The target is a biotin/lipoyl-binding protein from a Saprospiraceae bacterium: MYQAIVNGSDRFEISPELLDEMEVVYDEAGRPKAVIFGFHKFQIDVVGTPGSRQTVIYVEGVPFTIDLQNEVDQQVESLGYNERRNNEHKIILAPMPGHVIRVDAVAGQEVERGMKLITLEAMKMENTVQAPEGGKIKAIFVTEGQTVSKGDQLLEIE

The starting design is an 83-residue minibinder: SRVLDLIDEVEEKTGDEEFADLLREMYEMMIENGFSDEDIDRFAEMIELYLENKDDPKKRKEAKAYIILFFIIKFAMKEAENQ

The predicted pose of the binder on its target:
């Protein structure tokens, strides 16, 4: 299950069971340019960065910032919610069991949303943990080769 | 219903029959697909915001676009084969 966070505040559940309700029109480059519902057509544009979950969607020329969250992202945010507002700290948790292949971040580093922080190996696949927002790396709790369980603390961004 | 009354008010106070028809289609689709009372209440609140800003062209456009976005998000996009 996914949720969309619009403009950093409004949360909507995404319903895959209703996939046949709209048609998407794509341009020659394969980018969405319109949505059709019945006899209604709405102009859209989707602007995103590869590897980033934050996307800007224009609807009839009006921009909205969309953050997509899966179930793991929602758990991480939930765990940090009560601690974050006054200090703007965020503790990044392991999304799954695995082992640390690479620690791409260093303490004291300034990072931007979407920068690679940690690379994990789980089920023979590399899984990149990215910065969910800009900030400064306060502490790193893991090292290369370390085995982690789901929910283990990886690092803290302030 | 509250939603239908609000949609009627949209047509009456703005004269935008096409948008009012769109809102009615959206509401019917939400009912047919068993949307929660919470989702229907959010839809109603968005329509109320649209009406509250009917005299501010920028905010009215933004409220309209937000209702359209809500609808897009709640109905997962289907990949369309366009020629």

The site is a largely hydrophobic face of the target's strands, including F12, F37, F42, V59 and F64, with acidic D10 and E21 nearby. Binder helix 4 makes most of the contacts, supported by helices 2 and 3. All structures and binding outcomes here are computed, and none is measured. Substitutions always refer to the binder.

## Variant 1

E32K, F75W and A76Q together seem to hurt predicted binding. On helix 4, W75 gives up phenylalanine's contact with target E21 and only grazes L18 and M22. Neither K32 nor Q76 finds a steady partner on the target, so little appears to offset that loss.

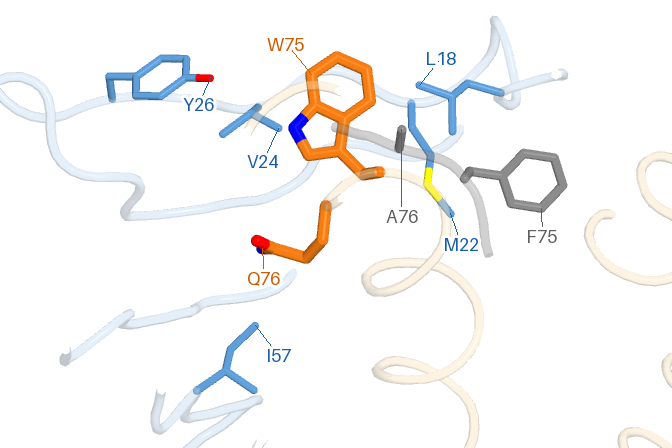
A76Q and F75W, with old side chains gray, new ones orange, and target residues including L18, M22 and V24 blue. Here and below, any dashes link polar atoms that lie close in one sampled model; some don't hold up in repeat predictions, and the text doesn't count them.

## Variant 2

With M26D, Y66L, I68L and A80R, we'd expect far weaker binding than the starting design's. No reliable pose emerges. Leucine cannot keep binder Y66's hydrogen bond to target D10, one possible cause among these changes.

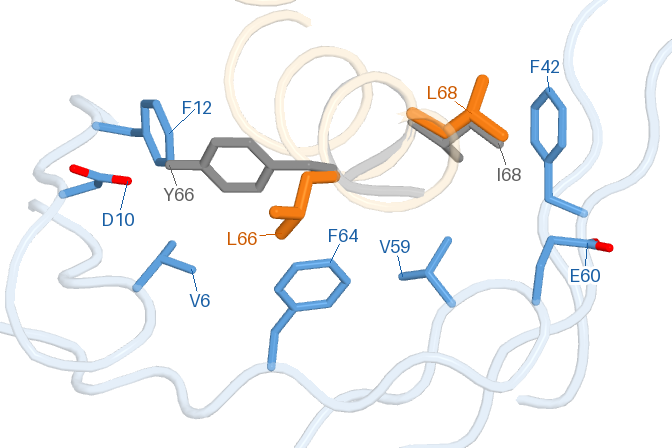
Y66L and I68L on the earlier pose, with target D10, F12, F42 and V59.

## Variant 3

Predicted binding is essentially unchanged by R42K, F75W and A80L, so the starting design stays. Binder K42 trades a hydrogen bond to target R11's backbone for a salt bridge with D10. Binder W75 meets target M22 and V24, but L80 finds no steady partner, and the pose shifts, shedding contacts elsewhere.

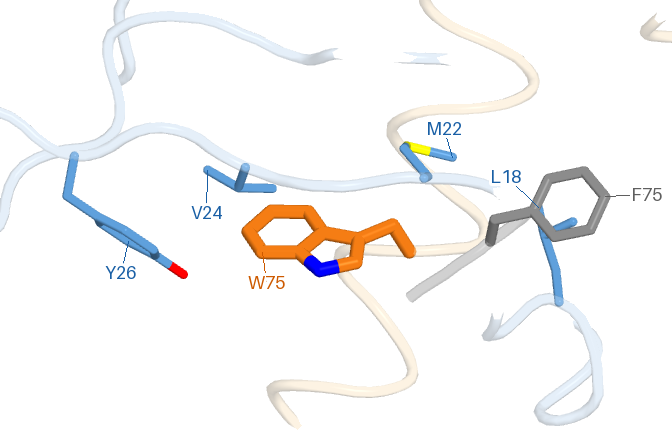
F75W with target L18, M22, V24 and Y26.

## Variant 4

Versus the starting design, the E25I, M29H, I68Y and I73Y variant is predicted to be the weaker binder. Both tyrosines reach additional target residues, but I25 loses the hydrogen bond to target H40, and other helix 4 residues lose target V6 and M22. The larger rings may disturb their neighbours' packing.

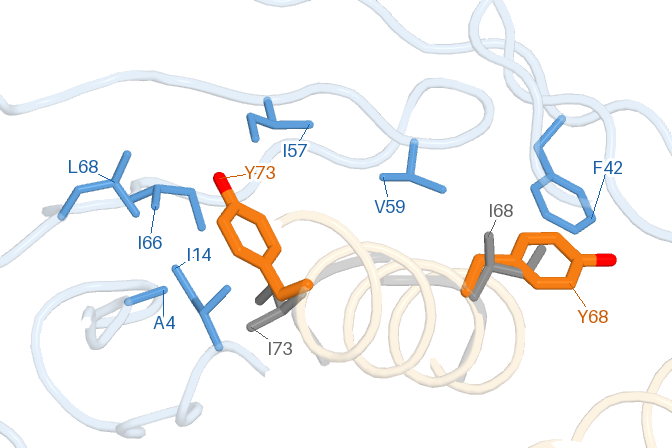
I73Y and I68Y with target I14, F42, I57 and V59.

## Variant 5

Carrying E25M, A76Q and E81L, the binder forms a stronger predicted interaction and becomes the best design so far. Where alanine hardly reached, Q76 hydrogen-bonds to the backbone of target L19 and M22. Position 81, previously unengaged, now sets a leucine against target L68. Binder M25 keeps target F37 and adds G38, giving up the H40 bond. Q76 made no steady contact in variant 1, so its fit probably depends on the accompanying substitutions.

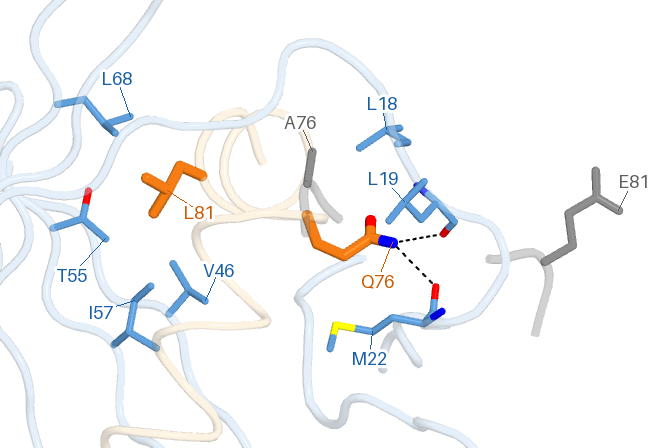
A76Q and E81L with target L19, M22 and L68.

## Variant 6

The set R42K, F75W and A80L is now predicted to outperform the best design so far, and is kept. Unlike alanine, L80 nestles against hydrophobic target V24, P32 and I44. Binder K42 keeps the salt bridge to target D10 but loses the R11 bond, while position 75 stays on target L19. This set was neutral in variant 3; variant 5's substitutions may have seated the helix end so that L80 can reach.

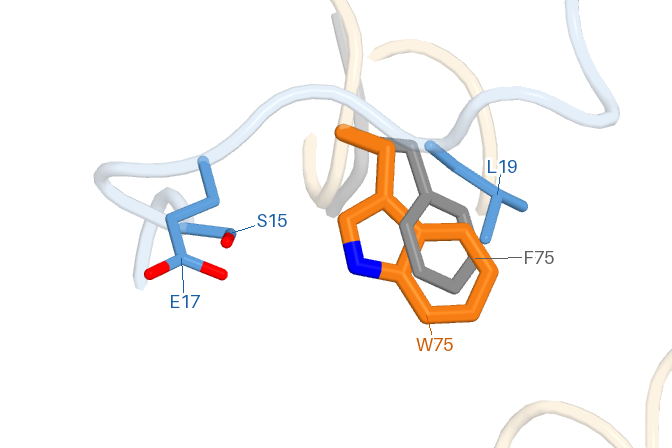
F75W with target S15, E17 and L19.

## Variant 7

E62K, A65L, I73V and E79K seem to hurt predicted binding badly. K79 loses glutamate's hydrogen bond to target Y26, the shorter V73 loses target A4, and K62 only brushes target V62. Binder L65 adds target E60, yet binder L69 loses V59 and I66, suggesting that bulk at 65 props the helix away.

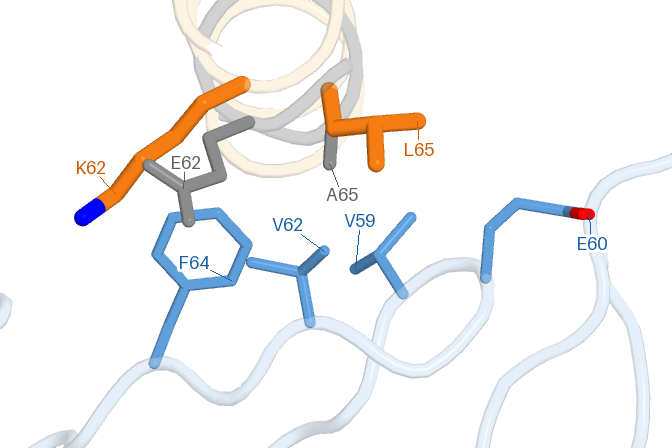
A65L and E62K with target V59, E60, V62 and F64.

## Variant 8

For K42R, F70Y, Q76A and M77L, we'd expect binding on par with the best design so far, which stays. A76 loses the backbone hydrogen bonds, L77 retains only target I14, R42 switches from target D10 to R11, and Y70 still meets target F12. New contacts from binder F71 and W75 to target M22 may compensate for the losses.

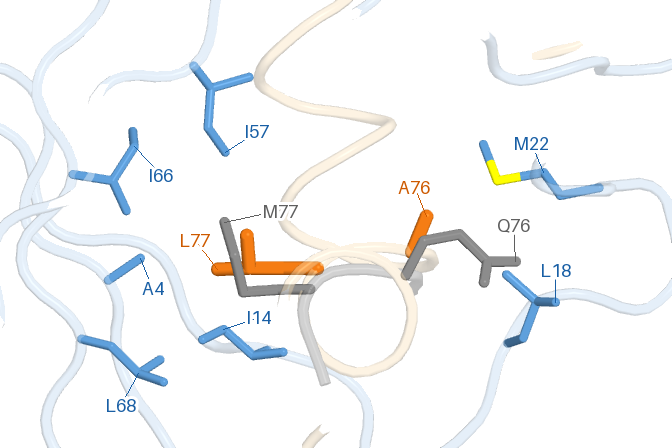
M77L and Q76A with target I14, M22, I57 and I66.

## Variant 9

Predicted binding is severely impaired by E62I, I72L and L80A, with no dependable pose. Alanine is probably too short to replace L80 against target V24, P32 and I44. Reshaping binder I72, which lay against target V35, could also contribute.

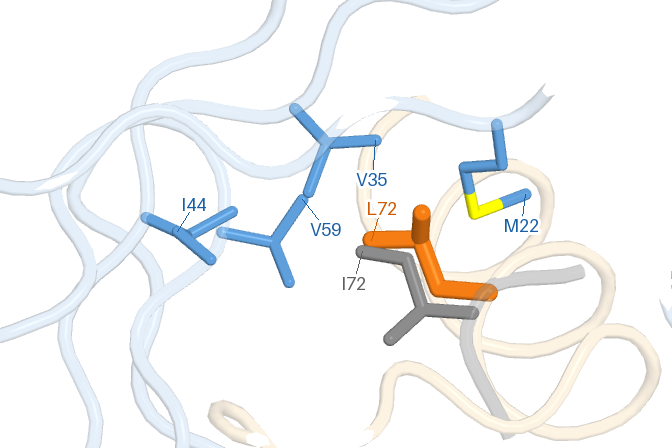
I72L with target M22, V35, I44 and V59.

## Variant 10

Versus the best design so far, the M29E, M46L, Y66K and M77L variant is predicted to be the stronger binder, and it carries forward. K66 replaces tyrosine's hydrogen bond to target D10 with a salt bridge, while its long aliphatic stem still lies on F12 and F64. Binder L77 exchanges target I57 and I66 for L68. The salt bridge plausibly helps, though it is not tested alone. The gain comes even as E29 sits near like-charged target E21 and L46 nearly leaves target F12.

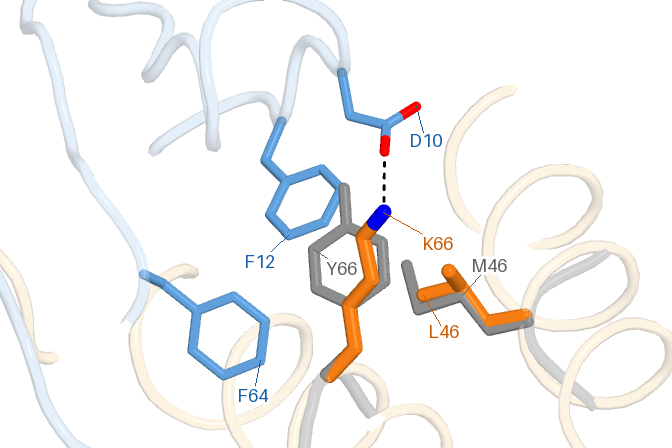
Y66K and M46L with target D10, F12 and F64.

## Variant 11

Carrying E29N, K66V and E79S, the binder has a far weaker predicted interaction and cannot be placed reliably. Valine cannot form the salt bridge to target D10, and serine may be too short to reach target Y26. Helix 4 may therefore lose polar anchors toward both ends.

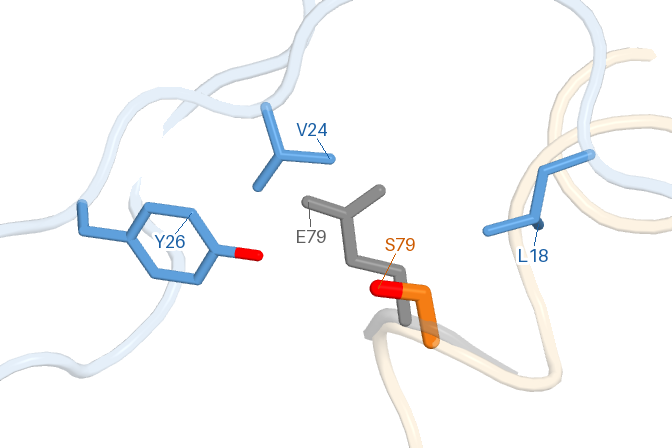
E79S with target L18, V24 and Y26.

## Variant 12

The set K58V, E62Q and A63N roughly matches the best design so far in predicted binding, and is not kept. Q62 rests on target V62 as glutamate did, V58 only skims target Q146, and N63 stays unengaged. Negative charge at 62 appears dispensable.

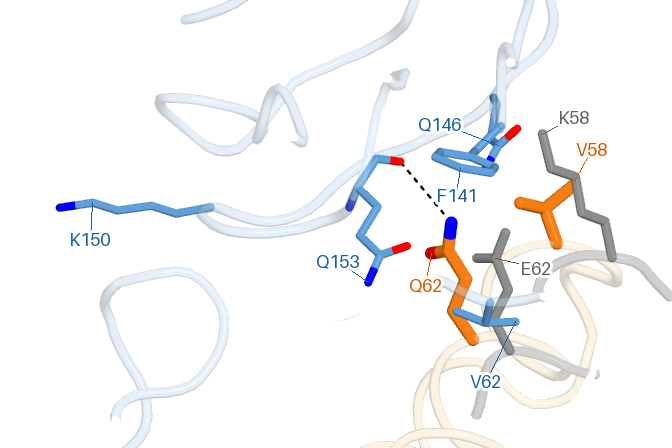
E62Q and K58V with target V62, Q146 and K150.

## Variant 13

D39H, L46M and E52Q seem to hurt predicted binding. H39 replaces a like-charge approach to target E13 with a hydrogen bond, while positions 46 and 52 still make little or no contact. These local changes do not explain the decline, although the binder also loses contacts elsewhere with target I14, E21 and H40.

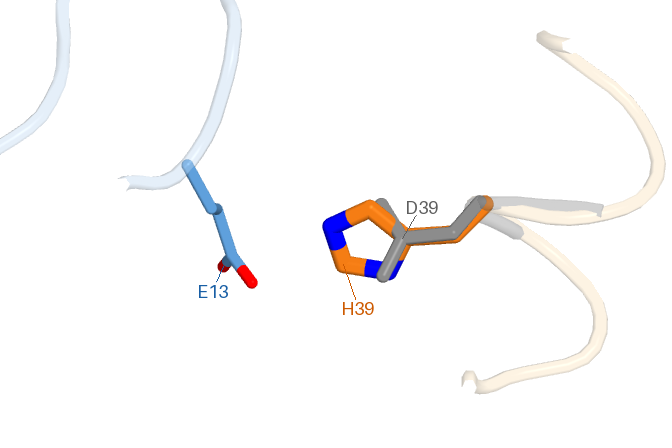
D39H with target E13.

## Variant 14

With I31V, L49F and E62Q, we'd expect binding on par with the best design so far, which is retained. Binder positions 31 and 49 have no steady target contact before or after, and Q62 again preserves the packing against target V62.

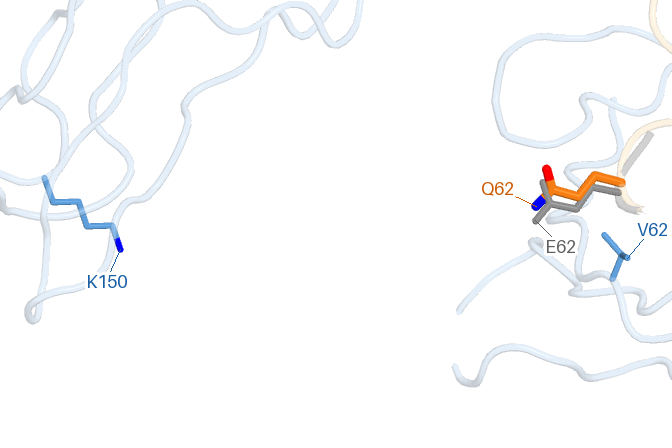
E62Q with target V62 and K150.

## Variant 15

Predicted binding is greatly impaired by E29W, A65W and Q76F, and the pose is uncertain. Binder A65 sat against target V59, V62 and F64, where tryptophan probably lacks room. Phenylalanine at 76 also adds bulk and lacks the amide that suited target L19's backbone.

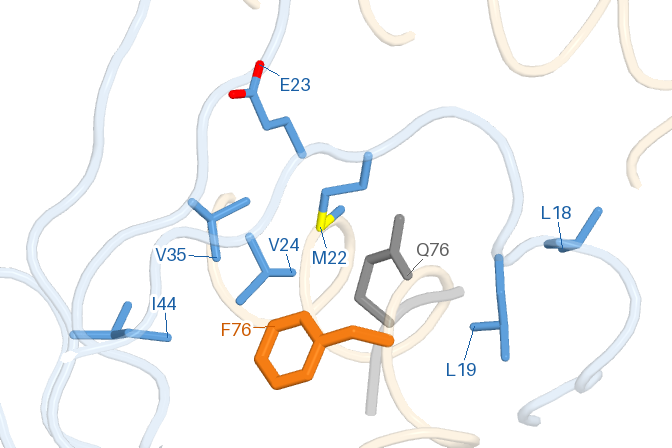
Q76F with target L19, M22, V24 and V35.

## Variant 16

Versus the best design so far, the A65M, I68F and W75V variant is predicted to bind far more weakly. With no trustworthy pose, the cause is conjectural. Larger residues at 65 and 68 may crowd target V59, while valine is unlikely to span target S15, L18, L19 and M22 as tryptophan did.

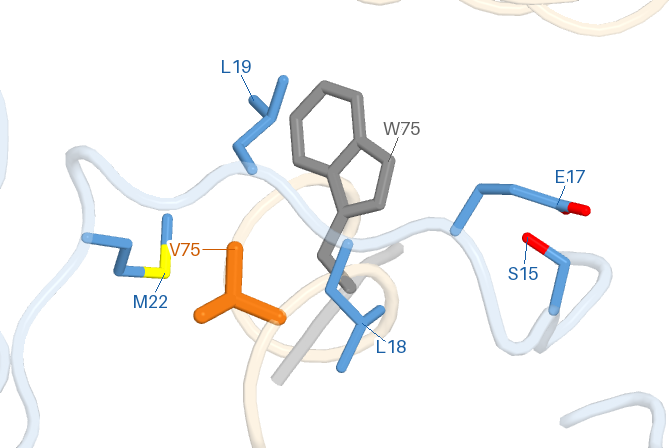
W75V with target S15, L18, L19 and M22.

## Variant 17

Carrying A65I, F70V and W75L, the binder forms a much weaker predicted interaction, with no settled pose. Position 65 grows again, and the binder gives up aromatic rings that lay on target F12 and the loop around L18. Crowding, lost packing or both could be responsible.

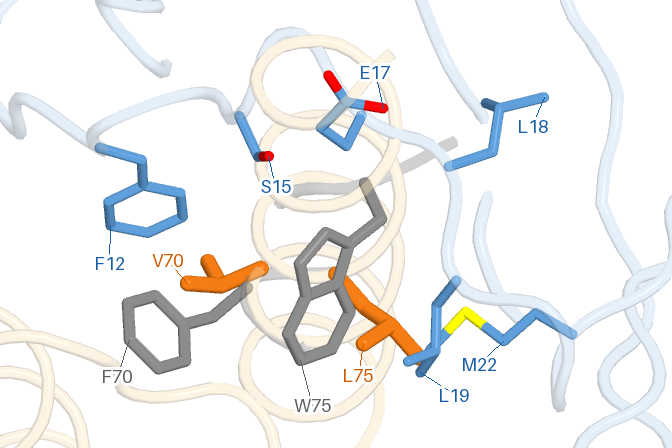
W75L and F70V on the earlier pose, with target F12, L18, L19 and M22.

## Variant 18

The set E29M, E79T and L80R falls far short of the best design so far in predicted binding. T79 loses the hydrogen bond to target Y26, and R80 leaves target V24 and I44, scarcely reaching P32. That hydrophobic patch probably suits a charged side chain poorly. M29 removes the like-charge pairing with target E21, but any benefit is outweighed.

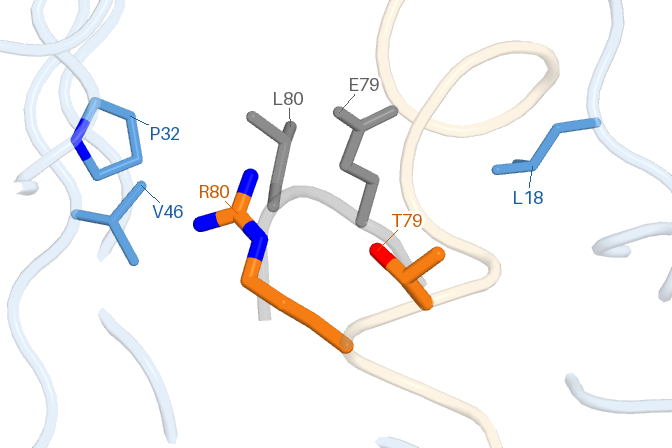
L80R and E79T with target L18, P32 and V46.

## What the predictions favor

The best design overall is variant 10, predicted to bind far better than the start. It combines the substitutions of variants 5, 6 and 10: SRVLDLIDEVEEKTGDEEFADLLRMMYEEMIENGFSDEDIDKFAELIELYLENKDDPKKRKEAKAKIILFFIIKWQLKELLNQ

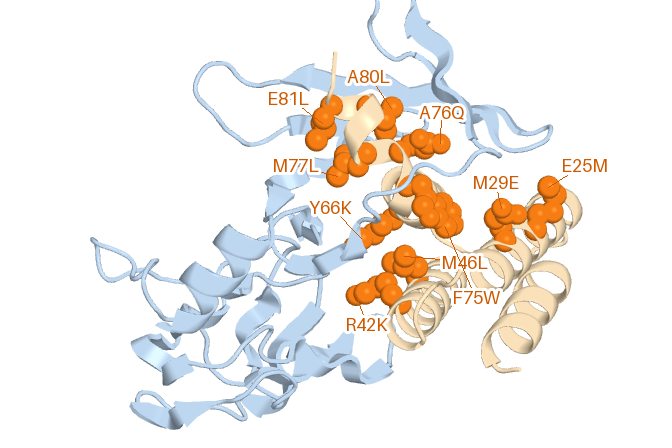
The final complex, with the target pale blue, the binder pale orange and side chains changed from the start as orange spheres.

The predictions favor a continuous hydrophobic face on binder helix 4. A small A65 sits against target V59, V62 and F64, I68 through I73 cover the strands, and W75 lies on the target's L18 loop. Leucines at 77, 80 and 81 extend this face to target I14, V24, I44 and L68. From helix 2, L22 and M25 cover target F37 and H40.

Polar residues are favored where they reach a partner: binder K42 and K66 at target D10, and binder E79 at target Y26. Binder Q76 bonds to the target backbone, though alanine is tolerated there in one combination.

Avoid enlarging position 65, putting leucine or valine at 66, removing the ring at 75, replacing E79, or making 80 small or charged. Each accompanies large predicted losses, always alongside other substitutions, so individual blame is inferred. Variants that relieve the like-charge pairings at binder 29 and 39 bring no predicted gain, which suggests that keeping helix 4 well seated matters more.